# Tuning a nanobody against an Alteromonadales protein

The target was a carboxypeptidase-like regulatory domain-containing protein from Alteromonadales.

Target sequence: MFIKERFIKSIKSIILLGLPLMISACQSDTVETETVCTTSLEPGIIIEIVDKASNDPISCGASVILQDSSYDEVLTHPQDSACSDDMNLSGAYERSGFYNVTVSKEGYEDWYAYDVEIESGTCHVKTISLKASMERK

Starting nanobody: QVQLQESGGGLVQAGGSLRLSCAASAAISSFPAVGWYRQAPGKERAAAAAAASGGITNAADSVKGRFTISRDNAKNTVYLQMNSLKPEDTAVYYCAALDPYSGEYDYWGQGTQVTVSS

Predicted starting complex, target first:
């Protein structure tokens, strides 16, 4: 019988690796691994948004709500930015948890996914890809 | 157009501190991440620190424990507090914001010079 590797990492850190840190400020993350981690922030969720009937991308004008307990994150197109319907939306950067996802767009029924788990890896969250196939009203 | 404007750069002696500010024309809560990048003479631009909208922050190993990124949503401003500055921190510092649609840092300020004398 093998003993599982213990959880040496922490949480808070930087990238979710903190481990007791406070923190400071603190961060501390304090799982002591080699420095293979990057300083970039990685998305927890990437969402492709398509019309269910045609499979055409329709992400422009859509909005996404990511909810995990009392945490709410809203993804919308920033004002005055260019938008292409084939772009995916990304969010929950470096935040693990269990998310309820709502996608809304004018002319479409709301799309839902429940209890989407985002896990932490050693350096970064493990990105989840979702495809929201939306039905027209 | 989203616009970012840095301020707070300047000349400082080694061991000193500076606080950089980045004012945004759009609400900073509309970006899943914001960050500070720097470009030292003769080098490529590199990440110094970043903050996700959920509160998680990261910093390059060379500045960890010395640099702290934060935001003030009421003032629509991102800060970089730089302590224990070293000559190798001399660079142009850029504020950047991530577009949730591209997943890339698409919005950049013009940069502010930080010079650390020995």

The site spanned strands and loops. The binder's CDR2 faced target Thr38, Thr39, Leu41 and Glu94, its CDR3 reached Pro78, Met87, Leu89 and Ser90, and every CDR met target Tyr93.

All structures and binding effects here were computed, not measured. Each mutant was compared with the parent, meaning the best design so far, and only an improvement replaced it.

## 1. Thr57Ser/Tyr101Arg

With Thr57Ser/Tyr101Arg, computed binding went down. Binder Thr57 had no stable contact, whereas Tyr101 lay against target Cys83, Met87 and Leu89 and hydrogen-bonded to the backbone of Ser59 and Ala62. Arginine's charge may have suited that partly hydrophobic patch poorly, but the mutant could not be placed reliably, and neither swap was tested alone.

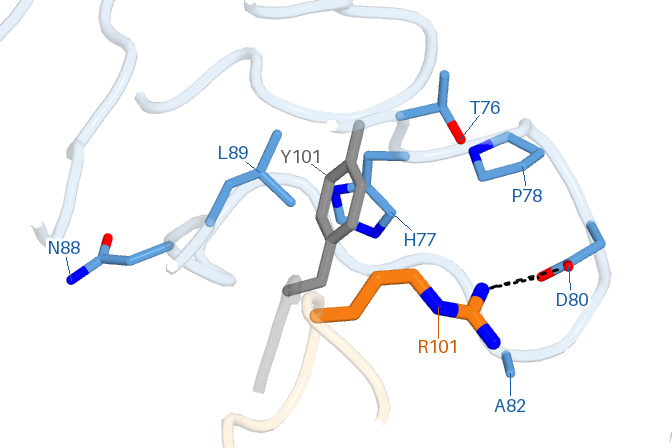
Tyr101Arg is shown with the old side chain gray, the new one orange and target residues, including Thr76, His77 and Leu89, blue. Here and below, any dashes link polar atoms that lie close in one sampled model; a bond that most other predictions lack is treated as absent in the text.

## 2. Tyr101Met

Tyr101Met left computed binding about the same. Methionine lost tyrosine's hydrogen bonds but still touched target Ser59, His77, Cys83, Met87 and Leu89, while binder Asp99 gained a hydrogen bond to target Ser81. Nonpolar packing may therefore have mattered more here than the hydroxyl.

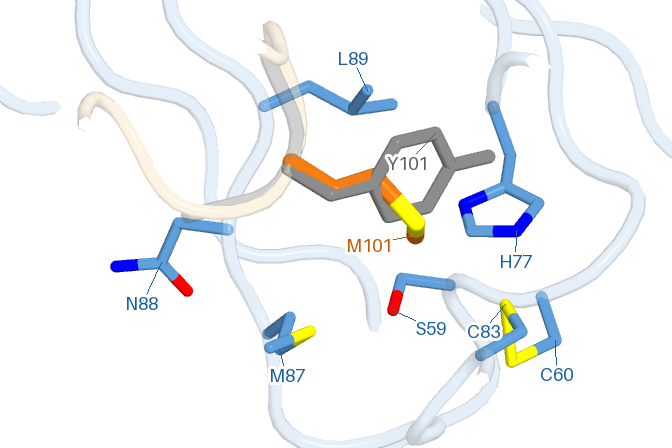
Tyr101Met is shown with target His77, Cys83, Met87 and Leu89.

## 3. Ile56Thr

Ile56Thr gave a better predicted binder and became the parent. In CDR2, isoleucine had simply rested against target Glu94. Threonine kept that contact and added a hydrogen bond to the Glu94 backbone, so a similarly branched side chain bearing a hydroxyl probably suited this polar spot better.

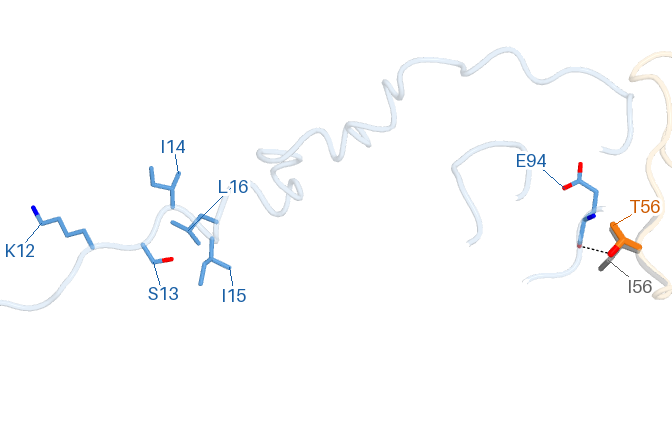
Ile56Thr is shown with target Glu94 and Lys12 through Leu16.

## 4. Ala33Gly

Computed binding held steady with Ala33Gly. Both residues at this CDR1 position only grazed target Leu41, so the methyl group apparently contributed little. Binder Ala52 and Leu98 picked up contact with Leu41, and binder Asn58 traded a hydrogen bond to the target backbone at Thr38 for one at Ser40.

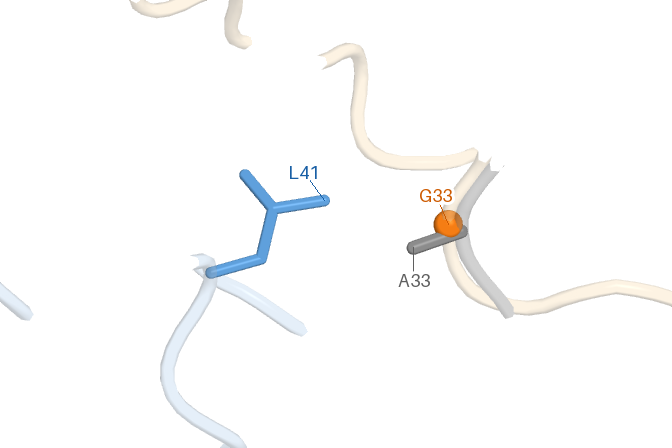
Ala33Gly is shown beside target Leu41.

## 5. Ser53Leu

Computed binding went up with Ser53Leu, and the swap was carried forward. Serine in CDR2 had hardly reached target Tyr71 and Glu73, whereas leucine settled against Glu73. Even a charged glutamate offers nonpolar carbons along its side chain, and covering them may explain the gain.

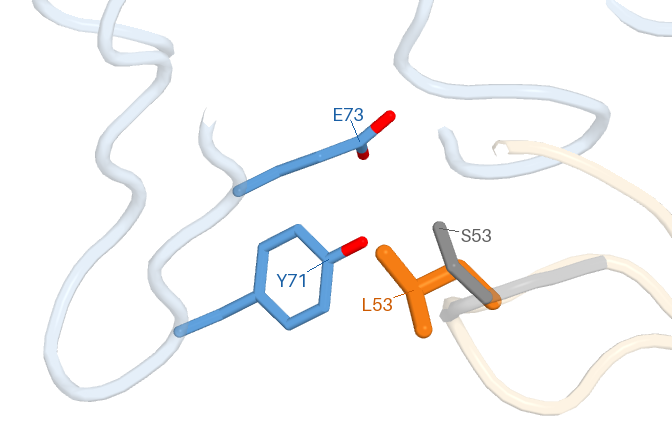
Ser53Leu is shown with target Tyr71 and Glu73.

## 6. Leu53Trp

Leu53Trp made a poorer predicted binder, so leucine stayed. Tryptophan kept the contact with target Glu73, reached Tyr71 and hydrogen-bonded to the Asp72 backbone. These added contacts did not explain the decline, though fitting the bulky ring may have carried a cost.

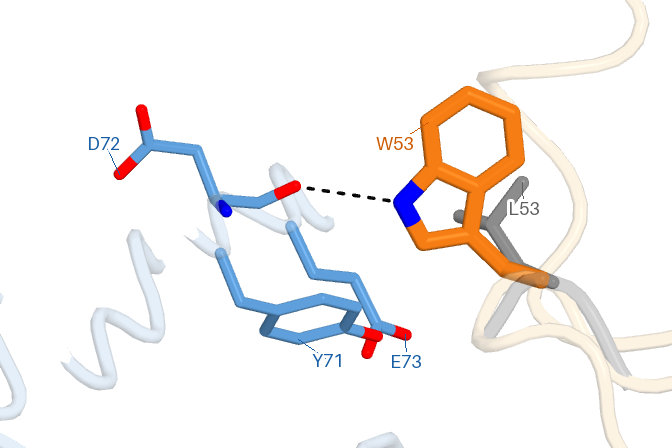
Leu53Trp is shown with target Tyr71, Asp72 and Glu73.

## 7. Ala52Val

Ala52Val sent computed binding sharply down. Alanine in CDR2 had sat against target Tyr93, and valine touched Leu41 as well. However, binder Asn58 lost its hydrogen bond to the target Thr38 backbone and its packing against Thr39, suggesting that the branched side chain displaced the loop.

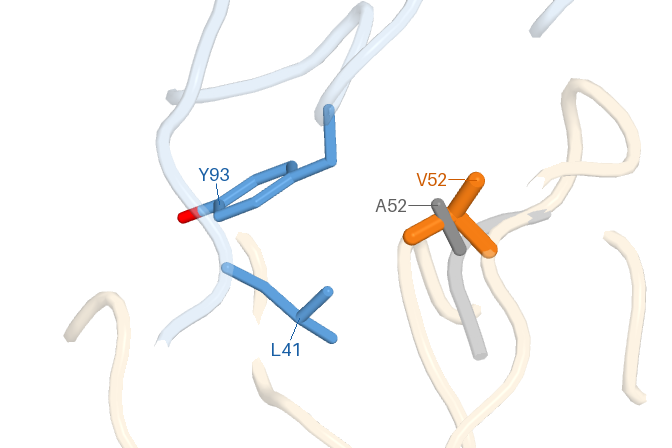
Ala52Val is shown with target Leu41 and Tyr93.

## 8. Asn58Tyr/Tyr107Ser

The Asn58Tyr/Tyr107Ser mutant was a much poorer predicted binder. In CDR2, tyrosine still met target Thr39 but lacked asparagine's hydrogen bond to the Thr38 backbone. In CDR3, serine gave up faint contacts with target Pro78 and Ser81. Loss of the compact amide was a plausible cause, although the swaps' effects could not be separated.

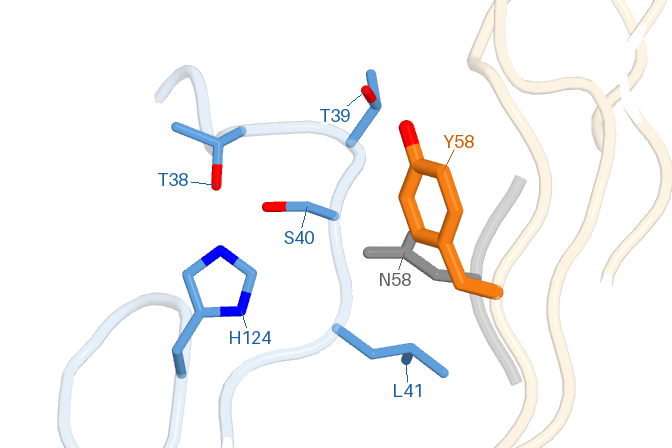
Asn58Tyr is shown with target Thr38, Thr39, Ser40 and Leu41.

## 9. Pro32Asn/Ala51Ser

With Pro32Asn/Ala51Ser, computed binding fell steeply. Asparagine in CDR1 kept proline's contact with target Tyr93 and added hydrogen bonds to Ser90, while binder position 51 in CDR2 still only brushed target Leu41. The contacts offered no explanation. Losing proline's rigidity or adding a hydroxyl at position 51 could each have unsettled a loop.

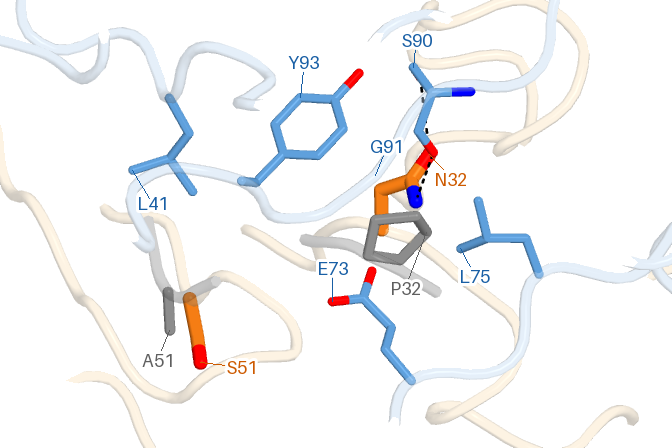
Pro32Asn/Ala51Ser is shown with target Leu41, Ser90 and Tyr93.

## 10. Ala33Ser

Ala33Ser lowered computed binding. Serine, like alanine, scarcely touched target Leu41, so the contacts gave no reason. Since glycine had been tolerated, the trouble was perhaps a hydroxyl left without a hydrogen-bonding partner.

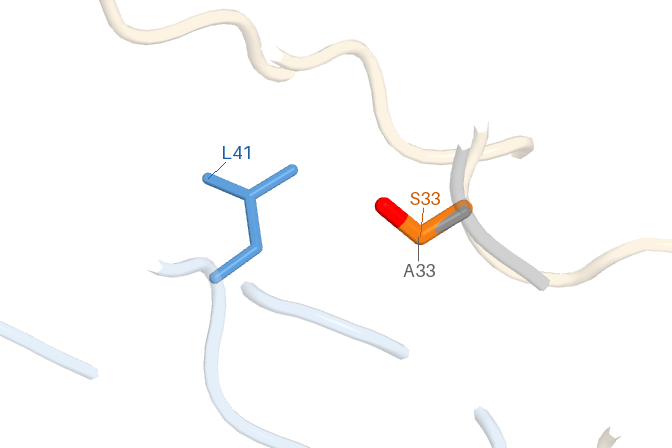
Ala33Ser is shown beside target Leu41.

## 11. Asp99Asn/Pro100Asp

Asp99Asn/Pro100Asp produced a far poorer predicted binder. In CDR3, Asn99 had little contact left with target Pro78. Binder Asp100 preserved the backbone hydrogen bonds to target Ser90 but lost proline's packing against Leu75 and Pro78. Neighbouring Tyr101 also lost contacts with target Ser59, Ala62 and Thr76. Replacing a rigid nonpolar ring with a charge may have loosened the loop, though the pair was only tested together.

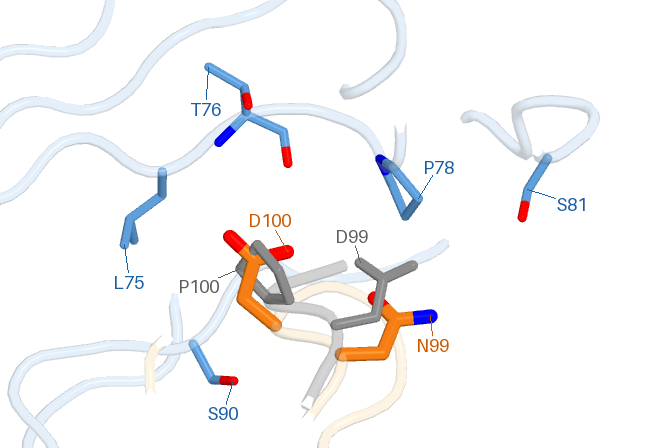
Asp99Asn/Pro100Asp is shown with target Leu75, Pro78 and Ser90.

## 12. Ala50Leu/Asp99Ser

Ala50Leu/Asp99Ser raised computed binding, and both swaps entered the parent. Leucine in CDR2 met target Leu41, as alanine had, and binder framework residue Ala47 gained contact with target Thr39. In CDR3, aspartate had leaned on target Pro78, while serine merely skimmed Pro78 and Ser90. Fuller hydrophobic packing, removal of a negative charge facing an acidic target, or both could have helped.

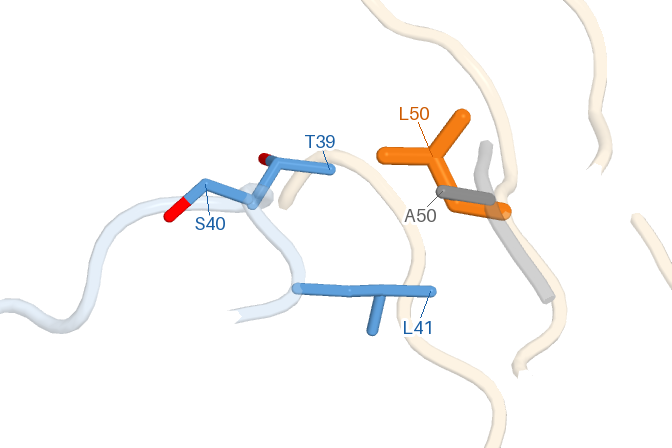
Ala50Leu is shown with target Thr39, Ser40 and Leu41.

## 13. Ala33Val

Ala33Val made little difference to computed binding and was not kept. Valine reached target Leu41 and Tyr93 more fully than alanine, but binder Tyr101 lost contact with target Met87. The gain and the loss may have cancelled.

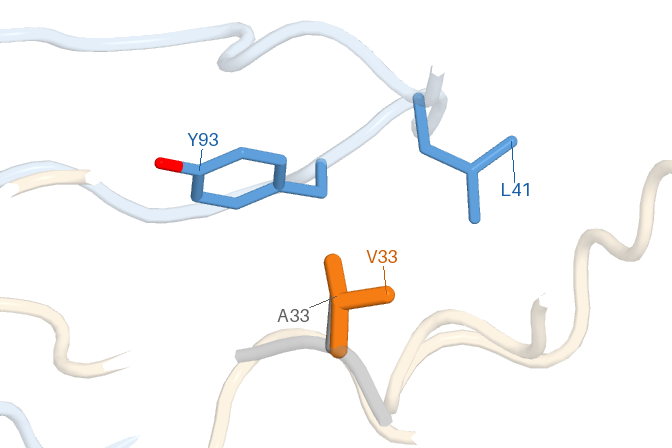
Ala33Val is shown with target Leu41 and Tyr93.

## 14. Leu98Trp

Computed binding went down with Leu98Trp. Leucine in CDR3 had nestled against target Tyr93, whereas tryptophan found no lasting contact, probably because it was too large for that space. New contacts from binder Glu104 and Tyr105 to target Met87, and from Tyr105 to the target Ala82 backbone, did not compensate.

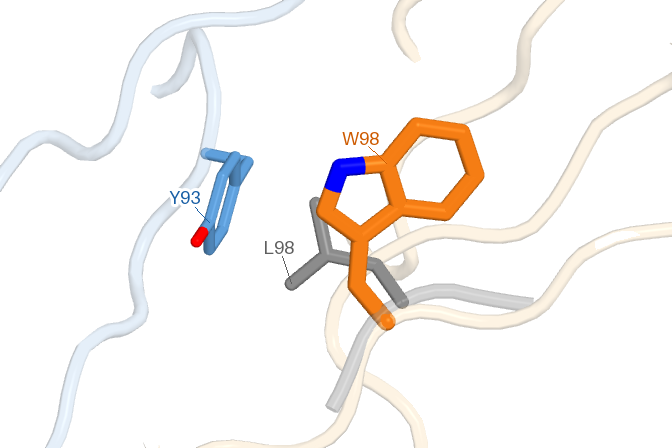
Leu98Trp is shown beside target Tyr93.

## 15. Tyr101Phe

Tyr101Phe was about as good a predicted binder as the parent, which stayed in place. Phenylalanine lost the hydrogen bond to the target Ser59 backbone but still lay against Thr76, His77, Cys83, Met87 and Leu89. As with methionine, the hydroxyl appeared dispensable.

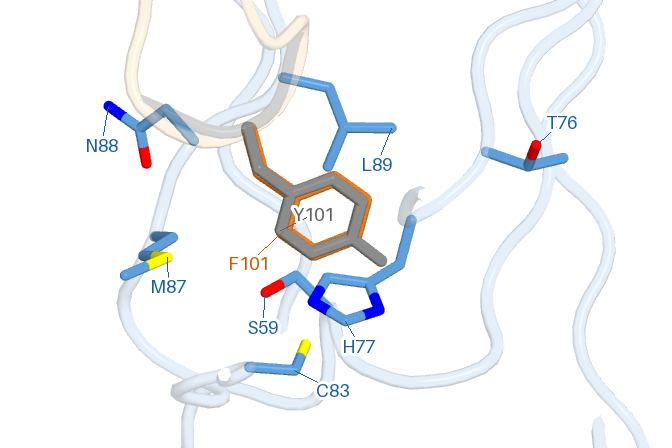
Tyr101Phe is shown with target Ser59, His77, Cys83, Met87 and Leu89.

## 16. Leu98Phe

Leu98Phe was a much poorer predicted binder. Leucine had rested on target Tyr93, but the mutant's modelled complex was too uncertain to show what replaced that contact. Together with tryptophan, it tentatively suggested that aromatic rings fit poorly here.

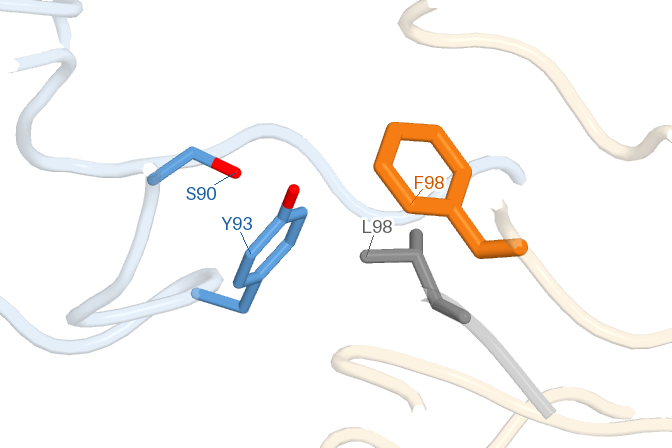
Leu98Phe is shown with target Ser90 and Tyr93.

## The resulting design

The best design carried Ala50Leu/Ser53Leu/Ile56Thr/Asp99Ser. It was a far better predicted binder than the starting nanobody, and its interface was modelled with confidence.

Final sequence: QVQLQESGGGLVQAGGSLRLSCAASAAISSFPAVGWYRQAPGKERAAAALAALGGTTNAADSVKGRFTISRDNAKNTVYLQMNSLKPEDTAVYYCAALSPYSGEYDYWGQGTQVTVSS

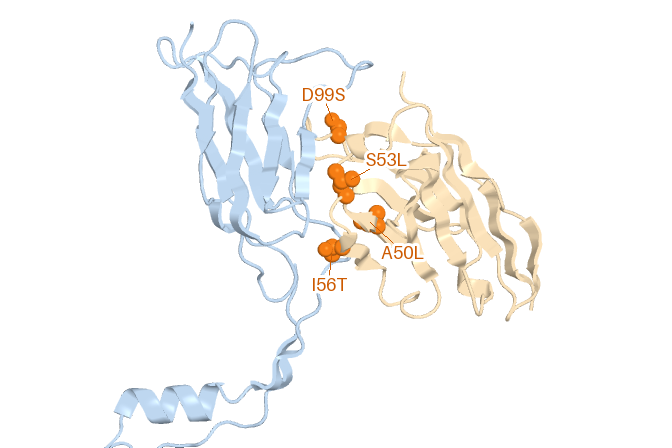
The whole complex is shown with the target pale blue, the binder pale orange and side chains that differ from the start as orange spheres.

## What this target wants from a binder

In CDR2, the predictions favored leucine at position 53 against target Glu73, a small alanine at 52 against Tyr93, and compact polar side chains, Thr56 and Asn58, bonding to the target backbone. Leu50, against target Leu41, was favored jointly with Ser99 in CDR3.

Elsewhere, the favored design kept Pro32 and aliphatic Leu98 against target Tyr93, and Pro100 against target Leu75 and Ser90. Binder position 101 accepted tyrosine, phenylalanine or methionine, all sizeable and largely nonpolar, and position 33 accepted glycine, alanine or valine.

The predictions disfavored aromatic rings at binder position 98, tryptophan at 53, valine at 52 and serine at 33. Arg101, Tyr58 and replacement of either proline also deserve caution, though each was tested only alongside another swap. Extra contacts alone did not ensure better computed binding.